# Mutating a minibinder against a dienelactone hydrolase domain

The target is a dienelactone hydrolase domain-containing protein from Eurotiomycetidae.

Target sequence: MPDFFDGAPADISWYPPQTDEQKQKLGEFFQTKAPPPNTLPRIPRVLEEANKLAPGGSGFKSWGIMGYCWGGKIASLASGKDTPFKAAVQCHPAMVDPKDAESVTIPMAMLASMDEDADTVLKYKENLKVPNHVETWSTQIHGWMAARGDLSNPEVKKEYENGYKTALAFFHEHM

Starting minibinder: QNFGILPEEAMDEFMKEAIKLFAKTLKEFKNNPDDQEKIFIKMMKEMRELAKEYGVDFDNILFILPLNS

Predicted starting complex, target first:
Amino acid sequence: MPDFFDGAPADISWYPPQTDEQKQKLGEFFQTKAPPPNTLPRIPRVLEEANKLAPGGSGFKSWGIMGYCWGGKIASLASGKDTPFKAAVQCHPAMVDPKDAESVTIPMAMLASMDEDADTVLKYKENLKVPNHVETWSTQIHGWMAARGDLSNPEVKKEYENGYKTALAFFHEHM
Amino acid sequence: QNFGILPEEAMDEFMKEAIKLFAKTLKEFKNNPDDQEKIFIKMMKEMRELAKEYGVDFDNILFILPLNS
């Protein structure tokens, strides 16, 4: 099975970055929160710049996307027609809209918490026309895979780790 | 942790450190192909702690993940 991360940024000259321009472009590479209308148009430019940094100068073969909360909504909306991504994972996504699933063209995972509405999550899954993994952690809150997961609590730590195991397995299977 | 800098500056500094962590993880993946699950989970825990250090809201982050060419 091909290594999902083999040979990527570790082999490029920008680690550590040498110029203010390299630092700015690397910062844009790791997208953070923004409303979807402002974030979606930036993705092609970010990928174009990130591909220039790949070893050998030929770019990376493919990209996956994983988002938390609002980042999950962005991951859903970025996974439609002409998407540059090969697979997507949403972690406790915000503002889930089952209609968004109708446009998804790549394998999609949704790792839902107890706080995402169960009927909405089910309808989202039912509308997906692609390979998918939609699972609800009914004992975990919104944010359990991000900052709100209390890792000093053994049950939360266990399910935090299970969430990431599931995400990585999904990327391995579909990329 | 409080760095006494503007939120935009904190995000930029977080991103610089996050990129270093990601690069280190990719090297660990290459060197330890049978342990990728543990290495990935370790990176995500470290990324979360890094975000706390810089006051960055990790709950709304989007990751774009490259695959080997």
């Amino acid at each position: 099975m091909p290594d999902f991360f083999d040979g990527a940024p570790a082999d490029i000259s920008w680690y550590p970055p040498q110029t203010d321009e390299q630092k700015q472009k690397l910062g844009e590479f790791f997208q953070t929160k923004a409303p979807p209308p402002n974030t979606l148009p930036r993705i092609p430019r970010v990928l174009e710049e990130a591909n220039k940094l790949a070893p050998g100068g030929s770019g990376f073969k493919s990209w996956g996307i994983m988002g938390y909360c609002w980042g999950g909504k962005i991951a859903s909306l970025a996974s439609g027609k002409d998407t540059p991504f090969k697979a997507a994972v949403q972690c406790h996504p915000a503002m889930v809209d089952p209609k968004d699933a109708e446009s998804v063209t790549i394998p999609m995972a949704m790792l839902a918490s107890m706080d995402e509405d169960a009927d909405t999550v089910l309808k989202y899954k039912e509308n997906l026309k692609v390979p998918n993994h939609v699972e609800t952690w009914s004992t975990q809150i919104h944010g359990w895979m991000a900052a709100r997961g209390d890792l000093s609590n053994p049950e939360v730590k266990k399910e935090y780790e299970n969430g990431y195991k599931t995400a990585l397995a999904f990327f391995h299977e579909h990329m | 942790q409080n760095f006494g800098i503007l939120p935009e500056e904190a995000m930029d500094e977080f991103m610089k450190e996050a990129i270093k962590l990601f690069a280190k993880t990719l090297k660990e993946f290459k060197n330890n192909p049978d342990d990728q699950e543990k290495i990935f989970i370790k990176m995500m825990k470290e990324m979360r702690e890094l975000a706390k250090e810089y006051g960055v809201d990790f709950d709304n982050i989007l990751f774009i993940l490259p695959l080997n060419s």

All structures and binding effects here come from computation, not from experiment.

## 1. F63M/I64V/L67F

How does F63M/I64V/L67F fare compared with the starting design? It is predicted to bind better.

All three mutations lie in a binder strand that pairs with a target strand. M63 keeps its backbone hydrogen bond to target M66 but stops packing against it. V64, though smaller, adds target L47 to its neighbours W63 and F85. F67 reaches target F171 as well as M175, and extends the backbone pairing from S62 to K61. A closer hydrophobic fit may explain the gain, but the binder also repositions, and no single mutation can take the credit. This candidate becomes the current lead.

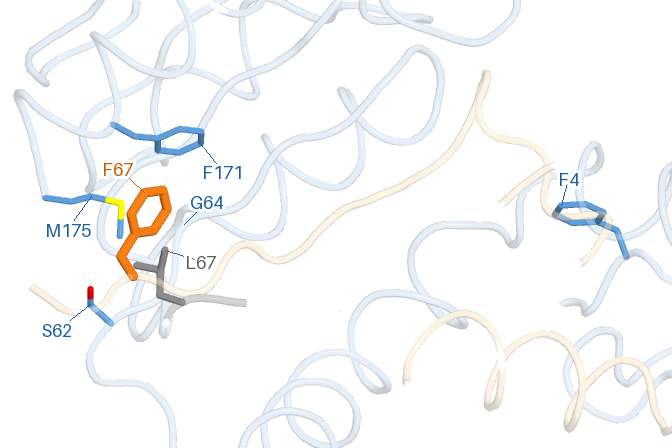
L67F near target S62, F171 and M175, with the old side chain in gray, the new one in orange and target residues in blue. Each close-up shows one of several predicted models, with close polar atoms joined by dashes; some don't hold up in repeat predictions, and the text doesn't count them.

## 2. S69N

Would S69N disrupt binding? No, predicted binding looks undisturbed.

The binder's last residue only grazes target K61 and M175, whether serine or asparagine. Exchanging small polar side chains at the fringe seems to matter little, so the lead stays.

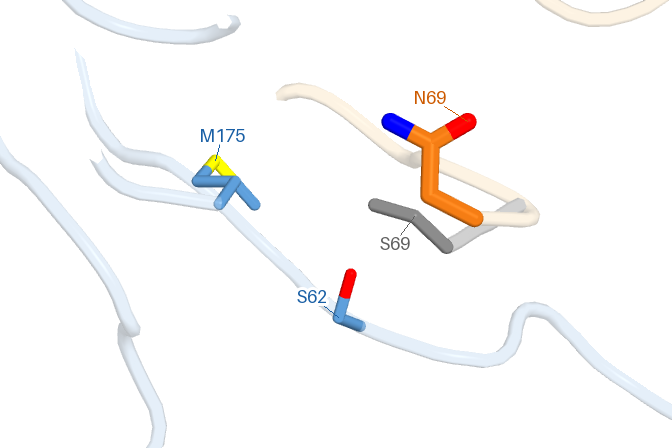
S69N beside target S62 and M175.

## 3. E37D/I61M

Is it true that E37D/I61M and the current lead bind about equally? No, the candidate is predicted to bind better.

D37, in the binder's second helix, lies against target K165 as the longer glutamate did. M61, just before the strand, keeps isoleucine's packing and backbone hydrogen bond with target Y68. The binder moves, but these unchanged contacts do not explain the gain. Both mutations are carried forward.

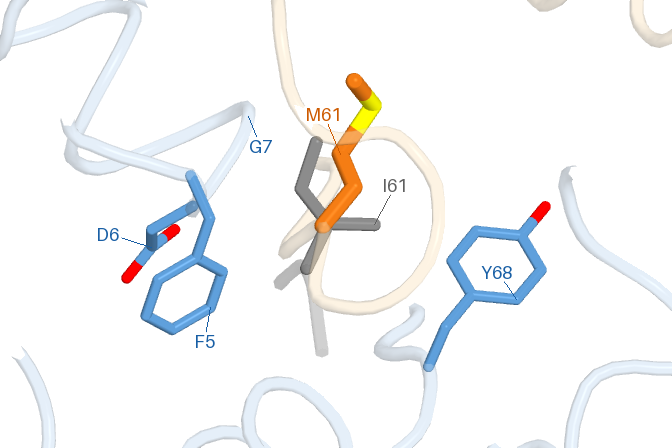
I61M with target F5 and Y68.

## 4. R48A/P66K

How does R48A/P66K compare with the current lead? It fares far worse in prediction, with no reliable binding arrangement.

R48, in the binder's second helix, had hydrogen-bonded to the backbone of the target loop around A146, which alanine's side chain cannot do. P66, in the strand, had rested against target F60 and W63, an aromatic setting that may suit a charged lysine poorly. Either loss could be responsible, and neither mutation is kept.

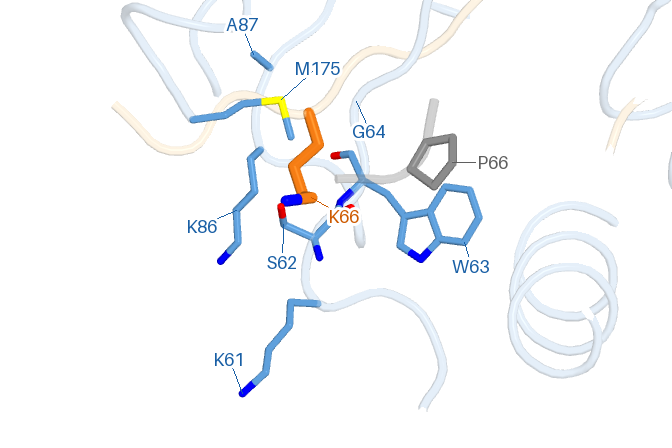
P66K near target S62, W63 and G64, with the candidate laid onto the earlier design's pose.

## 5. E8R/I19A/L65D

Would E8R/I19A/L65D disrupt binding? Yes, predicted binding suffers badly.

Binder loop position 8 makes no lasting contact with either charge. In the first helix, A19 loses isoleucine's contacts with target A50 and L53. In the strand, D65 still hydrogen-bonds through its backbone to target G64, but gives up leucine's packing against M66 and F171. Lost hydrophobic contact and a carboxylate among nonpolar groups are plausible causes. The lead is unchanged.

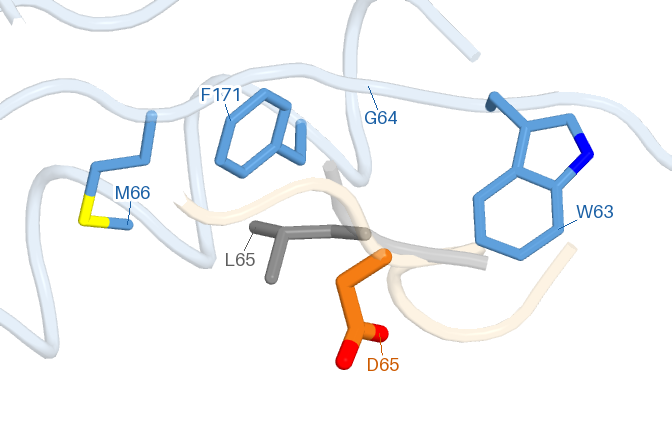
L65D with target G64, M66 and F171.

## 6. E8L/V56R/D57Y

Do E8L/V56R/D57Y and the current lead bind about equally? No, the candidate is expected to bind far worse.

None of these binder loop positions had a steady target contact. Now L8 brushes target R42 and R45, Y57 meets target P9, and R56 remains unengaged. The binder shifts, however, and its R48 and D59 lose hydrogen bonds to the backbone of target A146 and A147, respectively. Residues outside the interface may help position those within it. The candidate is dropped.

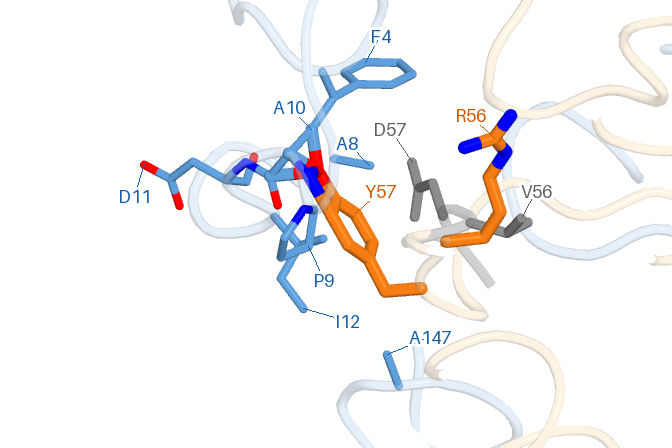
D57Y and V56R near target P9 and A147.

## 7. Q36K

How does Q36K fare against the current lead? It fares about equally in prediction.

Q36, in the binder's second helix, hydrogen-bonds to target H172, whereas lysine simply lies against that histidine. The hydrogen bond appears dispensable when this contact replaces it. The lead keeps Q36.

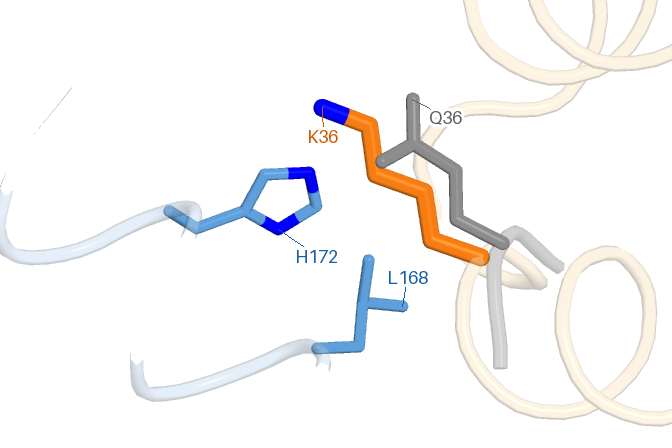
Q36K beside target L168 and H172.

## 8. L62Y/S69H

Would L62Y/S69H disrupt binding? No, computed binding is about the same.

L62, in the binder's strand, nestles among target I65, G71, I74 and A75. Tyrosine loses A75 but reaches F4 and I43, suggesting room for a larger, mostly nonpolar side chain. At the binder's tail, H69 skims target H172 and M175, where serine had no steady partner. The new contacts bring no clear benefit, so the lead stays.

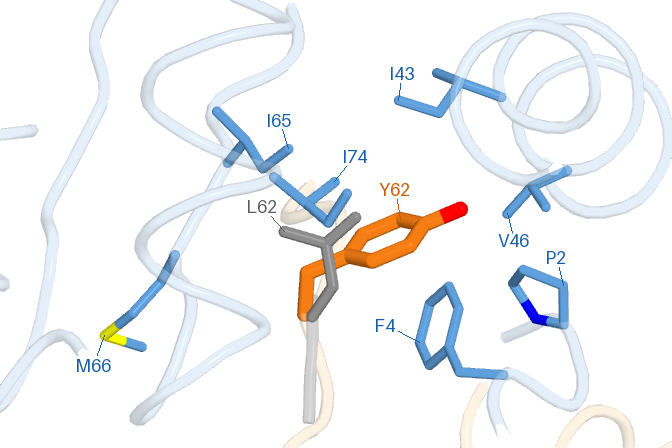
L62Y among target F4, I43, I65 and I74.

## 9. M15E

Is it true that M15E binds about as well as the current lead? No, it is predicted to bind better.

M15, in the binder's first helix, had leaned on target V46. Glutamate instead forms a salt bridge with target R42, and that charge pairing probably drives the gain. As the binder resettles, its I41, M44 and N60 gain contacts with target Y164, Y68 and G71, respectively, while its K45 loses a salt bridge to target E161. M15E joins the lead.

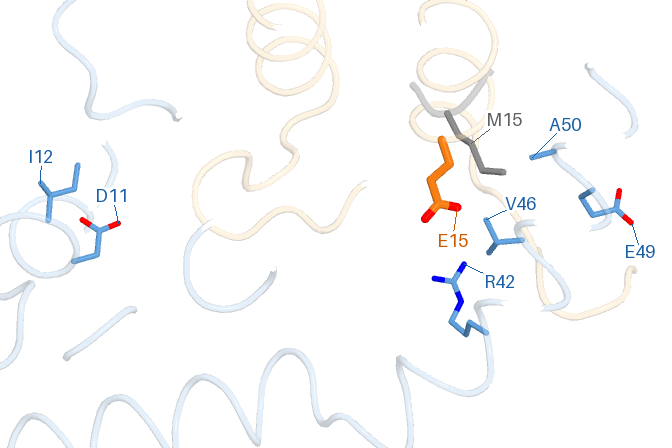
M15E with target R42 and V46.

## 10. M44V

How does M44V compare with the current lead? The predictions put them about level.

M44, in the binder's second helix, spans target M66, Y68 and Y164. The shorter valine reaches only Y164, and binder M63 and L65 also lose their packing against target M66. A smaller hydrophobic residue seems sufficient here, though the contacts do not show why those losses cost so little. M44 stays.

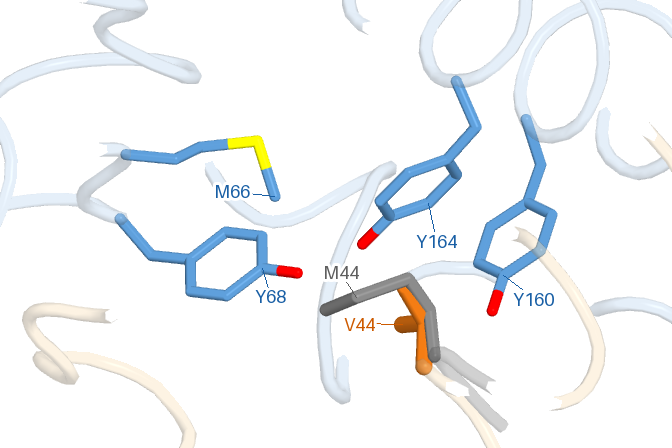
M44V near target M66, Y68 and Y164.

## 11. I41W/V64T/P66M

Would I41W/V64T/P66M disrupt binding? Yes, the prediction is far worse and yields no trustworthy complex.

I41, in the binder's second helix, had fitted against target E161, Y164 and K165, where tryptophan may be too bulky. In the strand, T64 brings a hydroxyl to a site lined by target L47, W63 and F85, and M66 replaces the rigid proline beside target F60 and W63. Any of these could contribute, and all are discarded.

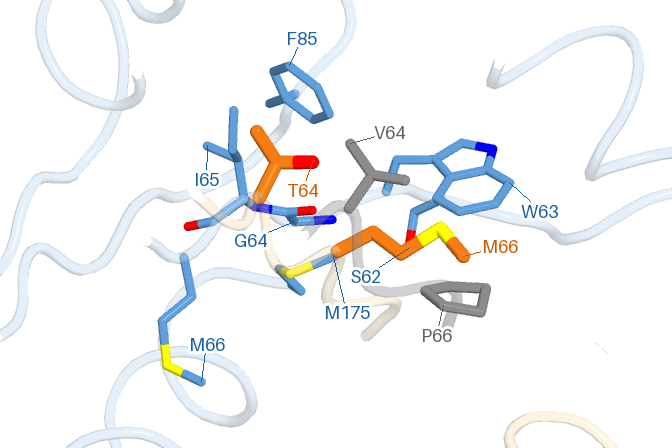
V64T and P66M near target W63 and F85, with the candidate laid onto the earlier design's pose.

## 12. Q36Y/D37L

Do Q36Y/D37L and the current lead bind about equally? No, modelled binding is far worse for the candidate.

In the binder's second helix, Y36 trades the hydrogen bond to target H172 for contact with L168. L37 still touches target K165, but without a complementary charge. Since Q36K was tolerated, the lost hydrogen bond alone is an unlikely cause. The binder also shifts, and its first helix loses contacts with target A50, P55 and F60, which may matter more. The lead stands.

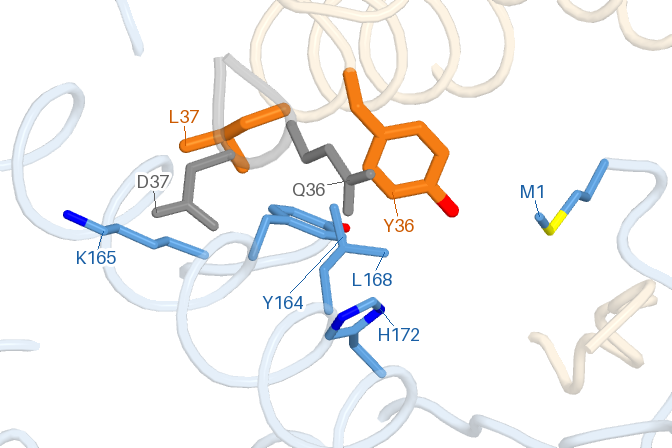
Q36Y and D37L with target K165, L168 and H172.

## 13. F29L/P66L

How does F29L/P66L fare against the current lead? It is predicted to fare far worse.

In the binder's first helix, L29 no longer reaches target L168 as phenylalanine did. In the strand, L66 keeps proline's partners, target F60 and W63, and adds A50, but the binder moves. Proline's restricted backbone may be valuable, although every replacement has come with other mutations. Neither change is kept.

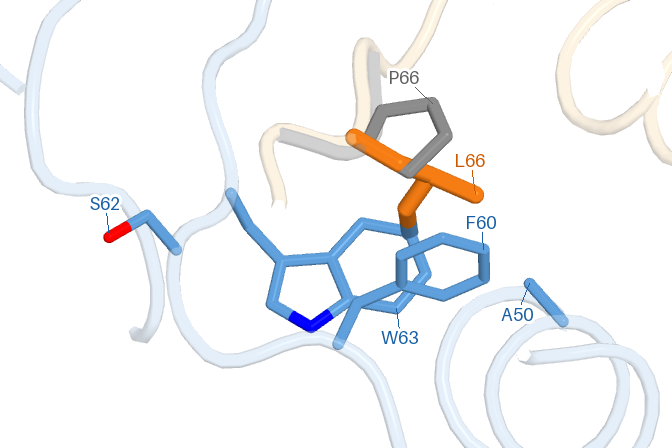
P66L among target A50, F60 and W63.

## 14. D59W/N60L/N68Q

Would D59W/N60L/N68Q disrupt binding? Yes, predicted binding falls sharply.

In the loop before the binder's strand, D59 hydrogen-bonds to the backbone of target A147, and N60 to that of W70 and G71. W59 spreads across target I12, Y15, C69, H142 and A147, and L60 touches F5 and C69, but those hydrogen bonds vanish. Near the tail, Q68 merely firms up a faint contact with target F60. Added nonpolar surface apparently cannot replace the polar anchoring, and the lead is retained.

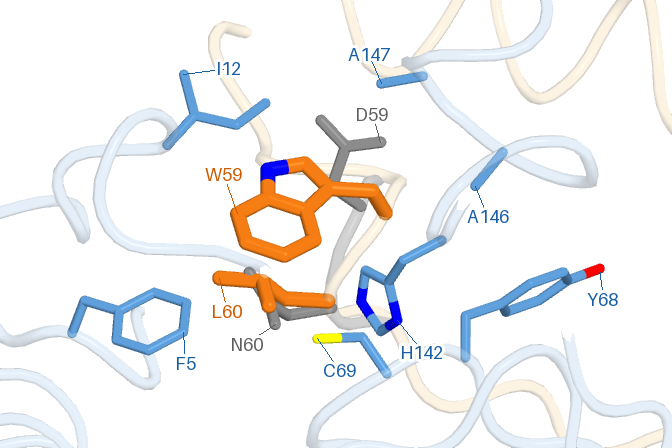
D59W and N60L near target F5, I12, C69, H142 and A147.

## 15. I19L/F40M/N60F

Is it true that I19L/F40M/N60F and the current lead bind about equally? No, the candidate is computed to bind far worse.

In the binder's first helix, I19 had contacted target A50, L53, F60 and W63, whereas leucine only brushes L53, hinting that shape matters. In the second helix, M40 keeps target L168 but loses phenylalanine's contact with Y164. Binder F60 lies against target Y15, C69 and W70 without asparagine's hydrogen bonds. The blame cannot be divided, and the candidate is set aside.

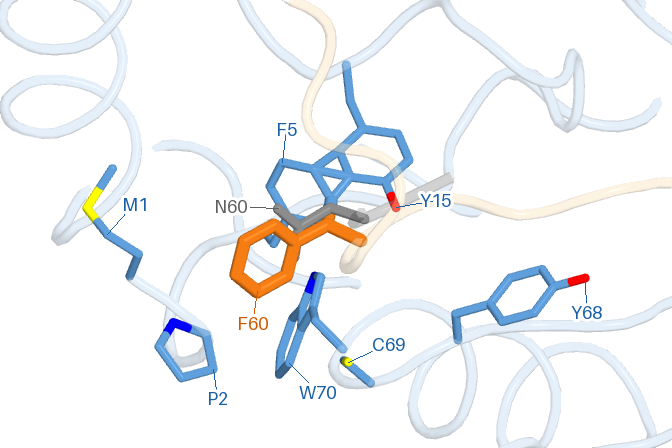
N60F with target Y15, C69 and W70.

## 16. E15I

How does E15I compare with the current lead? Its predicted binding is far worse.

Isoleucine in the binder's first helix loses the salt bridge to target R42 and finds no steady partner. The contacts that binder I41, M44 and N60 gained with M15E disappear too. Glutamate outperforms both hydrophobic residues seen here, suggesting that its charge helps seat the whole binder. E15 stays.

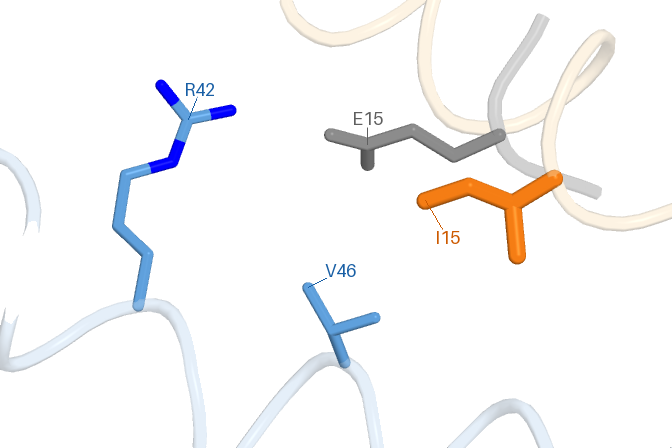
E15I near target R42 and V46.

## 17. L62R

Would L62R disrupt binding? Yes, a large loss of binding is predicted.

In the binder's strand, arginine still touches target G71 and I74 but loses leucine's contacts with I65 and A75. Tyrosine was tolerated, so the likely problem is charge in a nonpolar pocket more than size. The lead keeps L62.

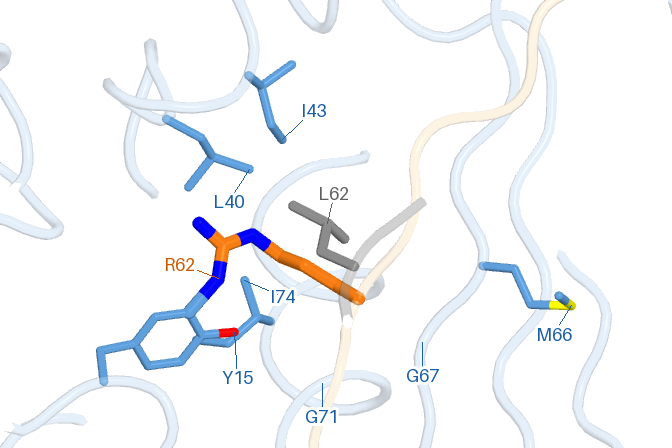
L62R near target I43, G71 and I74.

## What this target wants from a binder

The best design is candidate 9, carrying M15E/E37D/I61M/F63M/I64V/L67F. It is predicted to bind far better than the starting design, with a confidently modelled interface.

Final sequence: QNFGILPEEAMDEFEKEAIKLFAKTLKEFKNNPDDQDKIFIKMMKEMRELAKEYGVDFDNMLMVLPFNS

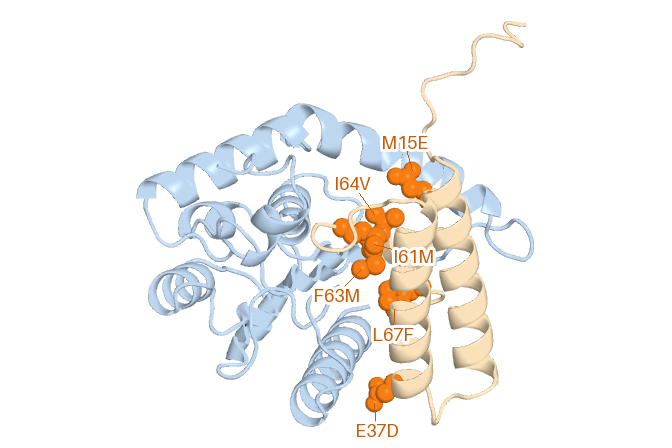
The final complex, with the target in pale blue, the binder in pale orange and side chains that differ from the start as orange spheres.

The predictions favor a binder whose residues 61 to 67 pair backbone to backbone with the target and present nonpolar side chains: leucine or tyrosine at 62, methionine at 61 and 63, valine at 64, leucine at 65, proline at 66 and phenylalanine at 67. On the binder's helices, I19, F29, F40 and I41 extend the hydrophobic contact, while positions 36 and 44 and the tail at 69 allow some variation.

They also favor well-placed polar groups: binder E15 facing target R42, D37 beside target K165, and R48, D59 and N60 hydrogen-bonding to the target's backbone.

The clearest things to avoid, each shown by a single mutation, are losing the acid at binder position 15 and putting arginine at 62. Combined mutations also argue, less decisively, against polar or charged side chains at 64 and 65, replacing P66, reshaping the helices' hydrophobic contacts, and trading the polar anchors for nonpolar residues.